The residue to notice first on this target is a tyrosine in a loop, flanked by a lysine on one side and an aspartate on the other. It offers an aromatic ring with opposite charges next door. The target is a NUDIX domain-containing protein from a Candidatus Aenigmatarchaeota archaeon; Nudix proteins are best known as hydrolases of nucleoside diphosphate compounds.

Target sequence: MKIPRIVASVILKKENKILLVKEVLEDFNEHWIFPGGGVDFGETIFDAAKREVKEEIGLDIEIKEFLGFKEAIFPKYDYHTLIFFFMAEPLNNKIIKSDKILDARYFTKEEIKNLKLVQSAEWILEDVYKKGILG

The binder is a 67-residue minibinder with three helices.

Starting design: MTRKEKLFELFEYFLEDLKEENPNISDDEVFEEMISIFSDGGGDNGELFSKDTRKVWEEFLEERRKQ

Structure prediction before any mutation:
Amino acid sequence: MKIPRIVASVILKKENKILLVKEVLEDFNEHWIFPGGGVDFGETIFDAAKREVKEEIGLDIEIKEFLGFKEAIFPKYDYHTLIFFFMAEPLNNKIIKSDKILDARYFTKEEIKNLKLVQSAEWILEDVYKKGILG
Amino acid sequence: MTRKEKLFELFEYFLEDLKEENPNISDDEVFEEMISIFSDGGGDNGELFSKDTRKVWEEFLEERRKQ
Repeated sequence: MKIPRIVASVILKKENKILLVKEVLEDFNEHWIFPGGGVDFGETIFDAAKREVKEEIGLDIEIKEFLGFKEAIFPKYDYHTLIFFFMAEPLNNKIIKSDKILDARYFTKEEIKNLKLVQSAEWILEDVYKKGILG
Repeated sequence: MTRKEKLFELFEYFLEDLKEENPNISDDEVFEEMISIFSDGGGDNGELFSKDTRKVWEEFLEERRKQ
């Protein structure tokens, strides 16, 4: 049995929009997801969030709030992920996509309604909307 | 187990599980739900679903139909 994977996921807000990305993975390239990734051994989850956003889209961020966590647990298939969600703001504006990122864009609340999202993104956005983060 | 064999096992699991919950769920809806769940992990979990997963799913459905 493998150990759980811990993921830092970042809801990056600018001017009532949030940033979503598409990854280049062939079977997942139609879904939008929040930028983020696995926590490396020896770093804090906050350092992981900052590192992953910088690596994926070239943005430095300031973490403002912890929004919650979600688990996806399928031990039969060696899949166990714990996803922590942070609200953050960008410290610079130029998006520079890594080779792993097909697209990265800011969306308004209305625009997000038309996107195909991964399950965890749909889940946390309900709380984001209830809190009025996007107006 | 090969990647294809592992995918067939997983496909069988989700097909049976989701249709039990919703007997009217379409095959396409089962596939999309599965992809949506496993897309969050990235990294090593993405290797199972890294390419041609839709093609393998269609092969799986064809093989089930013959039975």

All structures and binding effects here were computed, not measured.

The tyrosine is target Tyr77, between Lys76 and Asp78. Around it the site combines greasy residues (Phe28, Phe74, Tyr79, Ile83) with charged ones (Arg5, Glu23, Glu26, Glu30, Lys116). In the starting model, binder Leu10 on helix 1 packed against Tyr77 and Phe14 against Phe74. Helix 2 supplied Ile35, Ile37 and Phe38, and the loop after it supplied Asp40, which hydrogen-bonded to Ser120. Each variant below was compared with the parent, meaning the best design so far.

## Variant 1: positions 46, 49 and 54

The substitutions were alanine in place of Gly46, glutamate in place of Phe49 and histidine in place of Arg54. The variant scored below the parent, which was kept. In the parent, loop residue Phe49 packed on target Phe28, Arg54 only grazed Asp27, and Gly46 had no steady contact. The variant's own placement was too uncertain to read new contacts from. Swapping an aromatic ring for a charged chain beside Phe28 may have contributed.

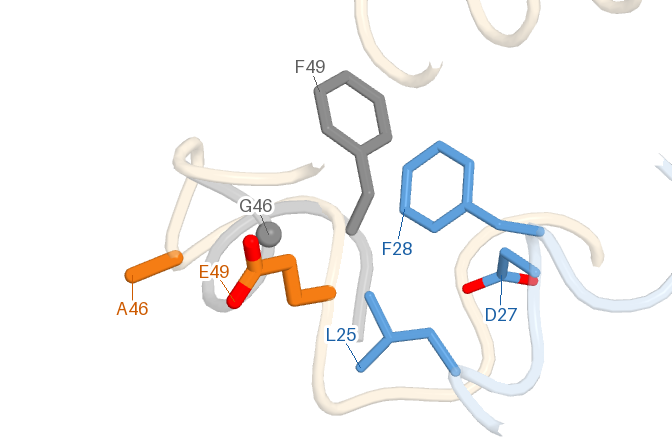
Glutamate in place of Phe49 and alanine in place of Gly46, laid onto the parent's pose, with the old side chains gray, the new ones orange, and target residues including Phe28 and Asp27 blue. The close-ups each come from a single predicted structure, whose polar contacts are dashed; the discussion ignores those that don't recur across predictions.

## Variant 2: positions 38, 42 and 49

Here isoleucine replaced Phe38, alanine replaced Gly42 and asparagine replaced Phe49. The predicted effect was negative, and the parent stayed in place. Phe38, near the end of helix 2, had packed on target Phe74 and Tyr79, while Phe49 had covered Phe28. Gly42 made only slight contact with Arg5. No reliable pose emerged for the variant. A likely factor is the loss of aromatic rings from a site rich in them, though the three changes cannot be separated.

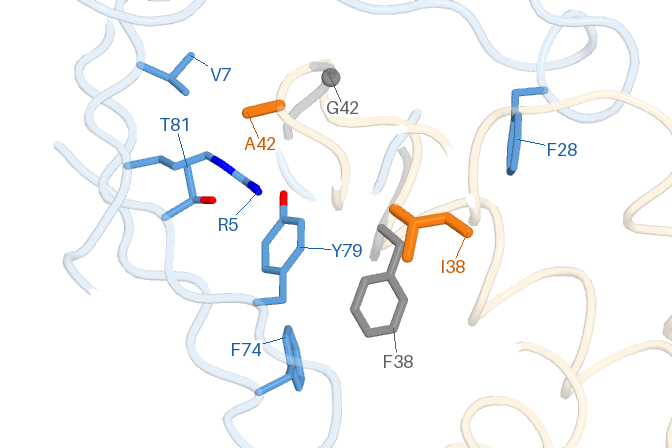
Isoleucine in place of Phe38 and alanine in place of Gly42, near target Phe74, Tyr79 and Arg5.

## Variant 3: positions 32, 33 and 40

This variant carried tyrosine in place of Glu32, isoleucine in place of Glu33 and tyrosine in place of Asp40. It was predicted to destabilize the complex, so the parent was unchanged. Glu32 on helix 2 had formed a salt bridge with target Lys116 while sitting close to the like-charged Glu30. Asp40 had hydrogen-bonded to Ser120 and packed on Ile83; Glu33 was marginal. The new contacts could not be modelled with confidence. Losing the acidic group at position 40 plausibly hurt.

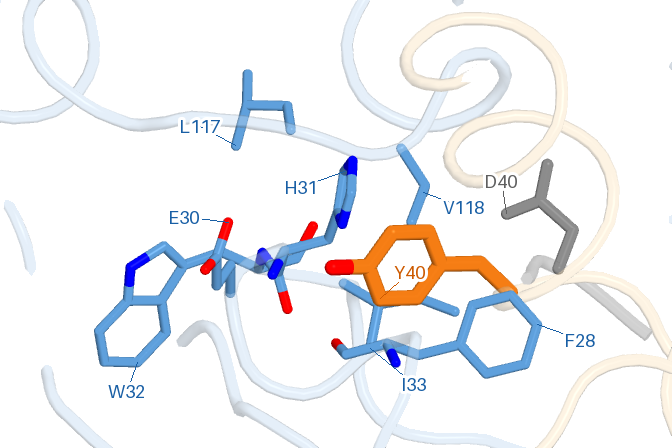
Tyrosine in place of Asp40, laid onto the parent's pose, near target Ile33, Leu117 and Val118.

## Variant 4: positions 50 and 54

Valine stood in place of Ser50 and leucine in place of Arg54. The variant scored below the parent and was not carried forward. Both original residues, one in the loop and one on helix 3, lay at the fringe of target Asp27, and the model gave no dependable replacement contacts. Arginine's positive charge near an aspartate may have been worth keeping, but such slight contacts explain the result only weakly.

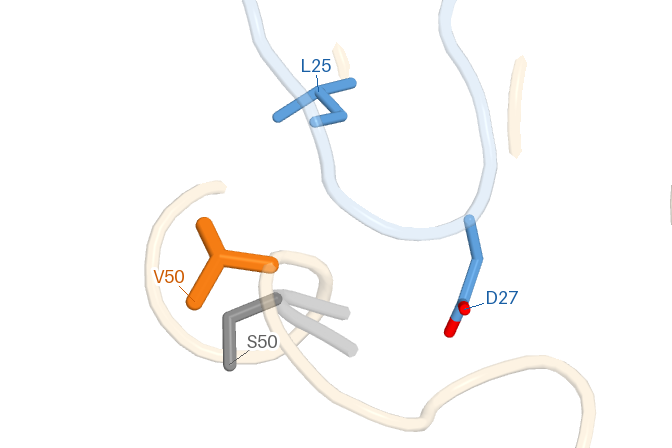
Valine in place of Ser50, near target Leu25 and Asp27.

## Variant 5: positions 36, 39 and 40

Three neighbours changed together: tyrosine in place of Ser36, threonine in place of Ser39 and threonine in place of Asp40. The predicted effect was again negative, leaving the parent as it was. The side chain of Ser36 had hydrogen-bonded to the backbone of target Gln119, Ser39 had packed on Phe28, and Asp40 had held Ser120. The variant's pose was not trustworthy. Tyrosine is far bulkier than serine, so crowding at position 36 is one plausible cause.

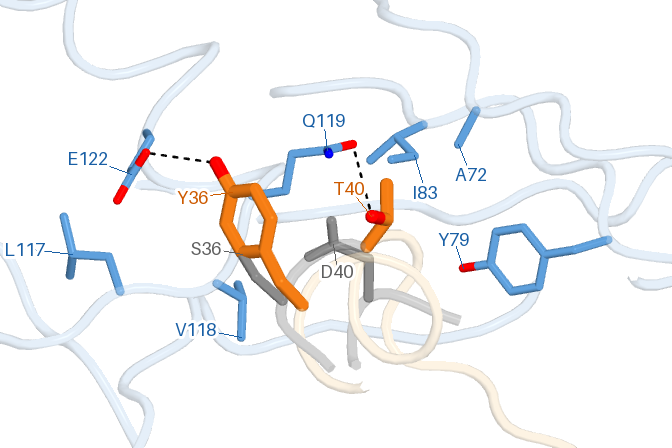
Threonine in place of Asp40 and tyrosine in place of Ser36, near target Tyr79, Ile83 and Gln119.

## Variant 6: positions 3, 40 and 53

The substitutions were lysine in place of Arg3, proline in place of Asp40 and serine in place of Thr53. This combination scored below the parent, which remained the reference. Arg3 had no steady contact and kept its positive charge as lysine. Thr53, at the start of helix 3, had hydrogen-bonded to target Asp27, and serine retains a hydroxyl. Proline, however, has no acidic group to replace the one that had engaged Ser120, which may be the larger loss. The model could not settle the new arrangement.

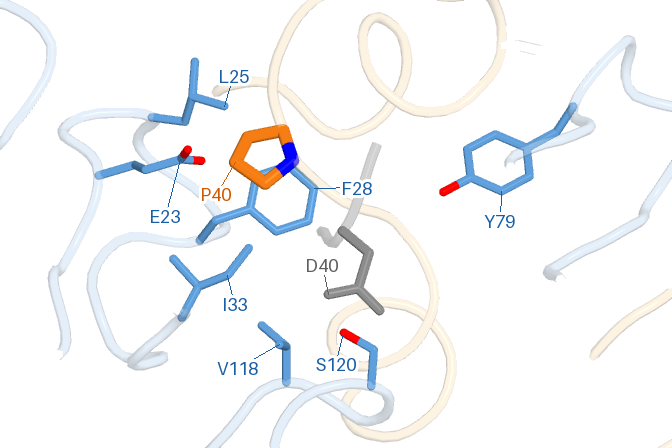
Proline in place of Asp40, laid onto the parent's pose, near target Tyr79, Val118 and Ser120.

## Variant 7: positions 9, 33 and 46

Tyrosine replaced both Glu9 and Glu33, and aspartate replaced Gly46. The variant was predicted to destabilize the complex, and the parent held. Glu9 on helix 1 had lightly touched target Tyr77, Glu33 had lightly touched Gln119, and Gly46 had touched nothing steadily. With so little contact before and no confident pose after, the contacts do not explain the outcome.

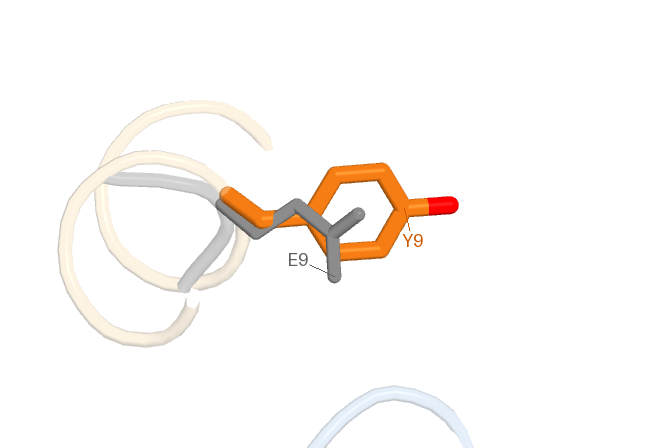
Tyrosine in place of Glu9, with no target residue close enough to be drawn.

## Variant 8: positions 38, 46 and 50

This variant had isoleucine in place of Phe38, leucine in place of Gly46 and histidine in place of Ser50. It scored below the parent, so nothing was carried forward. Phe38 was the only one of the three with substantial contacts, packing on target Phe74 and Tyr79. Isoleucine is greasy but not aromatic, which may matter against two rings. The uncertain pose leaves the shares of the other two changes open.

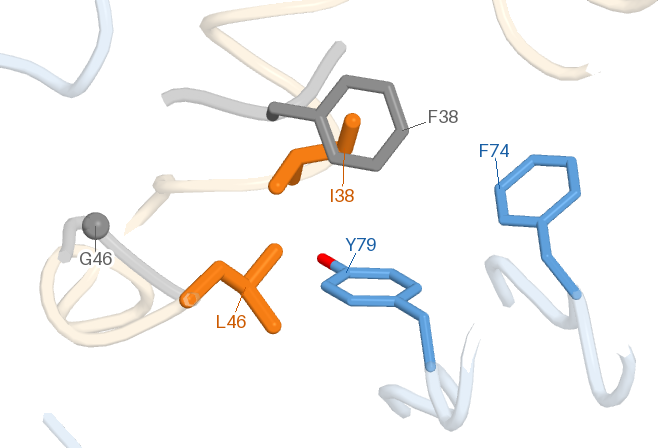
Isoleucine in place of Phe38 and leucine in place of Gly46, near target Phe74 and Tyr79.

## Variant 9: positions 9, 35 and 39

Leucine replaced Glu9, valine replaced Ile35 and tryptophan replaced Ser39. The predicted effect was positive, and this variant became the new parent. Ser39 had packed on target Phe28; Trp39 instead hydrogen-bonded to Glu23 and packed on Glu23 and Leu25. Val35 moved from Phe28 to Leu25 and His31, and Leu9 made no steady contact. The whole pose shifted: Phe14 moved from Phe74 to Tyr77, Asp17 gained a salt bridge with Lys76, and Asp40 lost Ser120. Tryptophan's large surface probably helped, though the changes came as a set.

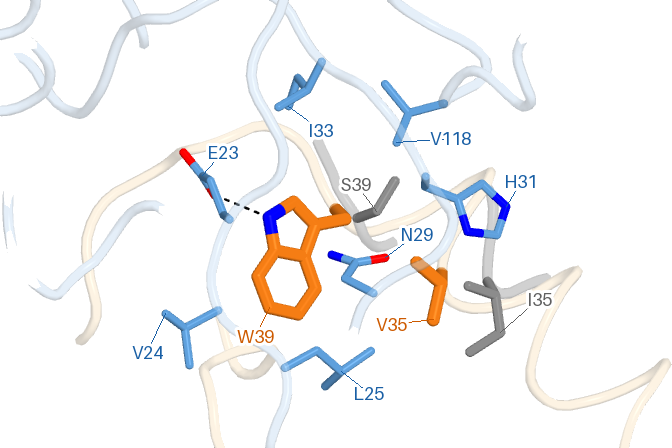
Tryptophan in place of Ser39 and valine in place of Ile35, near target Glu23, Leu25 and His31.

## Variant 10: positions 36, 42 and 46

Glutamate took the place of Ser36, leucine that of Gly42 and tyrosine that of Gly46. The variant scored far below the new parent, which was retained. Ser36 had paired with target Gln119 backbone to backbone, and the two loop glycines had skirted Arg5, with Gly42 also near Val7 and Gly38. No confident pose was found. Large side chains in place of glycines may simply not fit so close to the target.

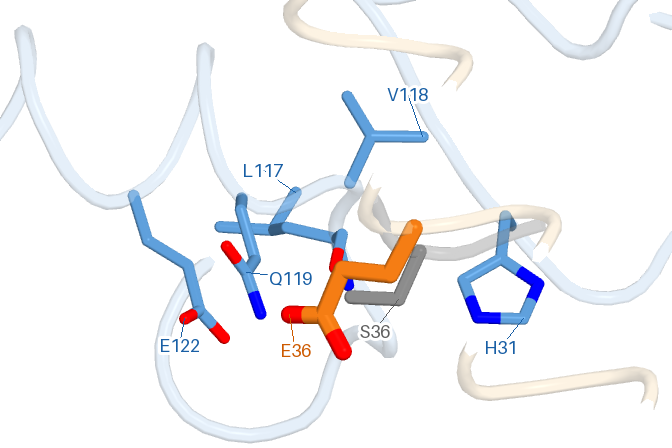
Glutamate in place of Ser36, laid onto the parent's pose, near target His31, Val118 and Gln119.

## Variant 11: positions 10, 14 and 17

On helix 1, histidine replaced Leu10, isoleucine replaced Phe14 and proline replaced Asp17. The predicted effect was strongly negative, and the parent stood. Leu10 and Phe14 had both packed on target Tyr77, while Asp17 had hydrogen-bonded to Tyr77 and bridged to Lys76. The new pose was unreliable. Proline tends to break helices, so it could have disturbed the segment carrying all three contacts.

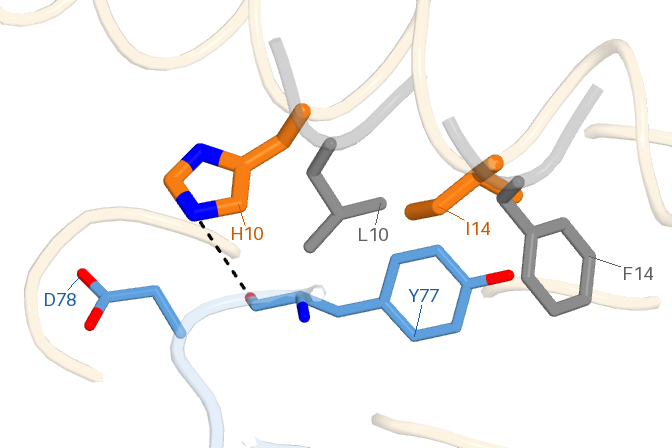
Histidine in place of Leu10 and isoleucine in place of Phe14, near target Tyr77 and Asp78.

## Variant 12: positions 32, 43 and 47

The substitutions were serine in place of Glu32, leucine in place of Gly43 and serine in place of Glu47. The variant scored far above the parent and replaced it. Glu32 had touched target His31 but sat near like-charged Glu30; Ser32 hydrogen-bonded to Glu30 instead. Leu43 packed on Lys100, where glycine had done little, and Ser47 exchanged packing on Arg5 for a hydrogen bond. A small, uncharged polar residue beside Glu30 probably removed some repulsion, but the gain belongs to the trio.

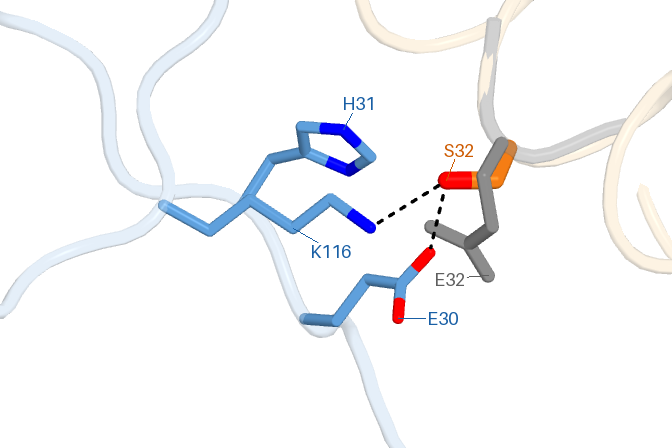
Serine in place of Glu32, near target Glu30, His31 and Lys116.

## Variant 13: positions 14, 36 and 54

Tyrosine stood in place of Phe14, histidine in place of Ser36 and alanine in place of Arg54. It was predicted to destabilize the complex badly, and the parent was kept. Phe14 had packed on target Tyr77, and Ser36 had hydrogen-bonded to Gln119. Arg54 now did far more than in the starting design: it packed on Leu25, Glu26 and Phe28 and hydrogen-bonded to the backbone of Phe28. Alanine is too short and nonpolar to do the same, a likely part of the loss. The variant's pose itself was unclear.

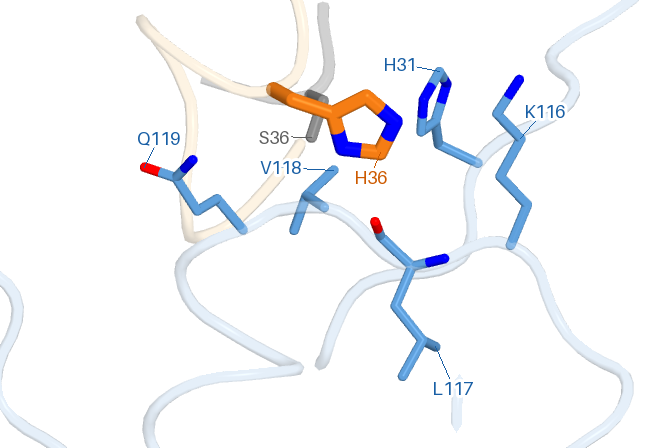
Histidine in place of Ser36, laid onto the parent's pose, near target His31, Lys116 and Gln119.

## Variant 14: positions 10, 47 and 55

Valine replaced Leu10, alanine replaced Ser47 and arginine replaced Lys55. The predicted effect was neutral, and the parent was not replaced. Val10 still packed on target Tyr77, and Arg55 grazed Glu26 just as lysine had. Ala47 lost the hydrogen bond to Arg5, and Phe38 lost a backbone hydrogen bond to Tyr79, while Asp40 gained packing on Arg5 and Tyr79. These gains and losses may have roughly cancelled.

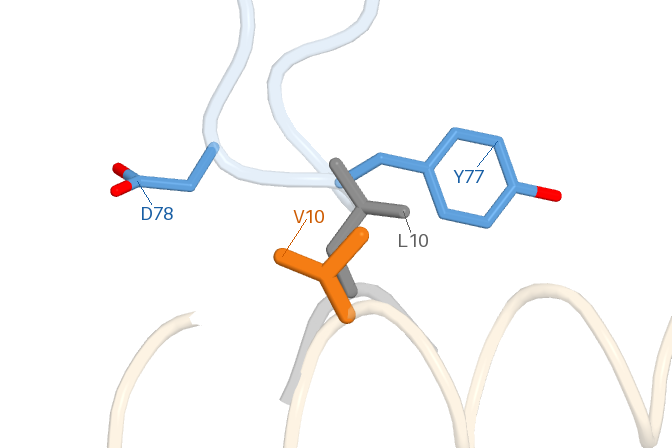
Valine in place of Leu10, near target Tyr77 and Asp78.

## Variant 15: positions 39 and 54

Phenylalanine replaced Trp39 and isoleucine replaced Arg54. This pair scored far below the parent, which carried on. Trp39 had hydrogen-bonded to target Glu23 and packed on Glu23, Leu25 and Val118; Arg54 had gripped the Leu25 to Phe28 stretch. Neither replacement side chain can form a hydrogen bond, which plausibly cost both anchors. No confident pose shows what remained, and the two effects cannot be divided.

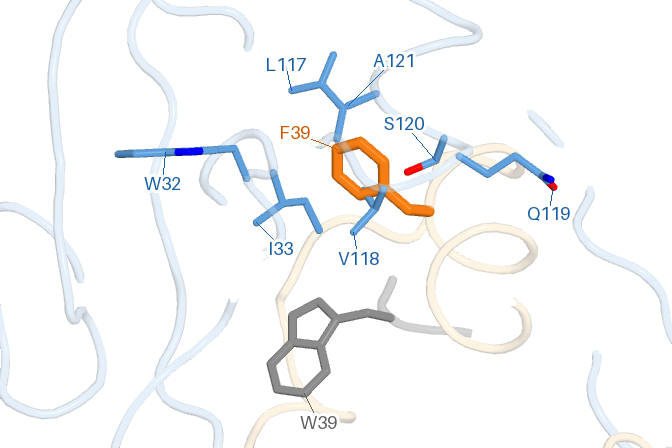
Phenylalanine in place of Trp39, laid onto the parent's pose, near target Leu117, Val118 and Gln119.

## Variant 16: positions 13 and 56

Aspartate replaced Tyr13 and leucine replaced Val56. The variant scored above the parent and took over that role. Tyr13 on helix 1 had packed on target Lys76 and Tyr77; Asp13 formed a salt bridge with Lys76 and a hydrogen bond to Tyr77 while still packing on the ring. Lys6 and Leu9 also gained packing there, although Asp17 lost its contacts with the same two residues. Opposite charge at Lys76 is the likely benefit. Leu56, like Val56, made no steady contact.

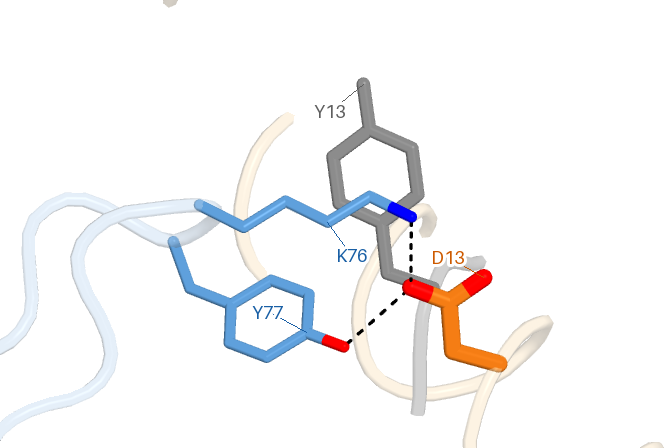
Aspartate in place of Tyr13, near target Lys76 and Tyr77.

## Variant 17: positions 40, 51 and 54

Leucine replaced Asp40, arginine replaced Lys51 and valine replaced Arg54. The predicted effect was strongly negative, so the parent remained. Asp40 had by now formed a salt bridge with target Arg5 and hydrogen bonds to Tyr79 and Thr81; Leu40 kept only packing on the latter two. Arg51 lost the backbone pairing with Glu26, and Val54 lost the hydrogen bond to the backbone of Phe28. Lys6 also lost its salt bridge with Asp78. A greasy chain cannot replace aspartate's charge opposite Arg5, a probable share of the damage.

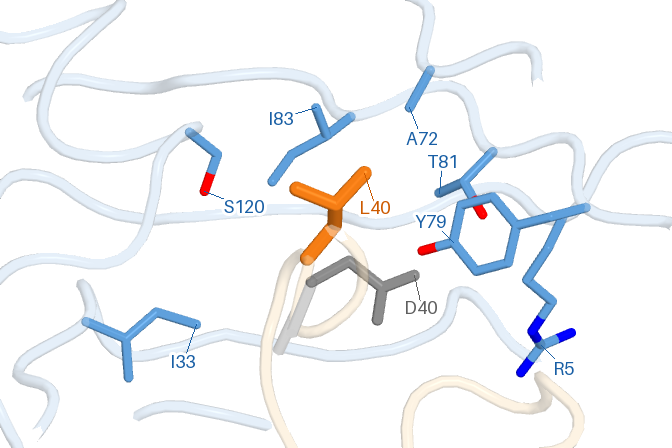
Leucine in place of Asp40, near target Arg5, Tyr79 and Thr81.

## The final design

The best design was therefore the one from variant 16, predicted to score far above the start, with a confidently modelled interface.

Final design: MTRKEKLFLLFEDFLEDLKEENPNISDDEVFSEMVSIFWDGGLDNGSLFSKDTRKLWEEFLEERRKQ

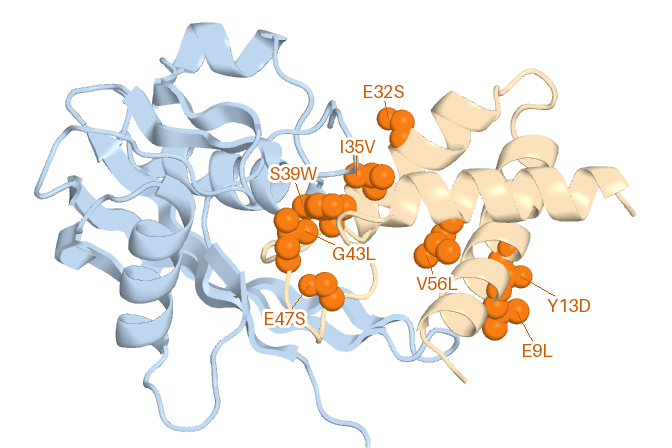
The whole final complex, with the target pale blue, the binder pale orange, and the side chains that differ from the start shown as orange spheres.

## What this target wants from a binder

The predictions favored a helix 1 that surrounds target Tyr77 with greasy side chains and places an acid by Lys76. Leu10 could become valine at no clear cost, and Asp13 supplied the charge. Phe14 was best left alone: isoleucine and tyrosine both appeared in much poorer variants, though never by themselves.

On helix 2, Phe38 suited Phe74 and Tyr79, and isoleucine there accompanied two losses. Position 36 favored small serine beside Gln119; tyrosine, glutamate and histidine all came with declines. At position 32, serine beside Glu30 belonged to a large gain, while bulky tyrosine belonged to a loss.

In the loop, position 39 favored tryptophan, which reached Glu23, Leu25 and Val118. Position 40 favored aspartate, facing Arg5 in the final model; tyrosine, threonine, proline and leucine all fared worse in combination. Glycine was the safer choice at 42 and 46, whereas leucine at 43 joined a gain. On helix 3, Arg54 looked valuable for Leu25, Glu26 and Phe28, since all five replacements tried came with losses.

The things to avoid, then, are like charge crowded against Glu30, bulk at the tight loop glycines, and greasy replacements for Asp40 or Arg54. Because every variant combined at least two substitutions, these are well-supported suspicions about single positions, not isolated effects.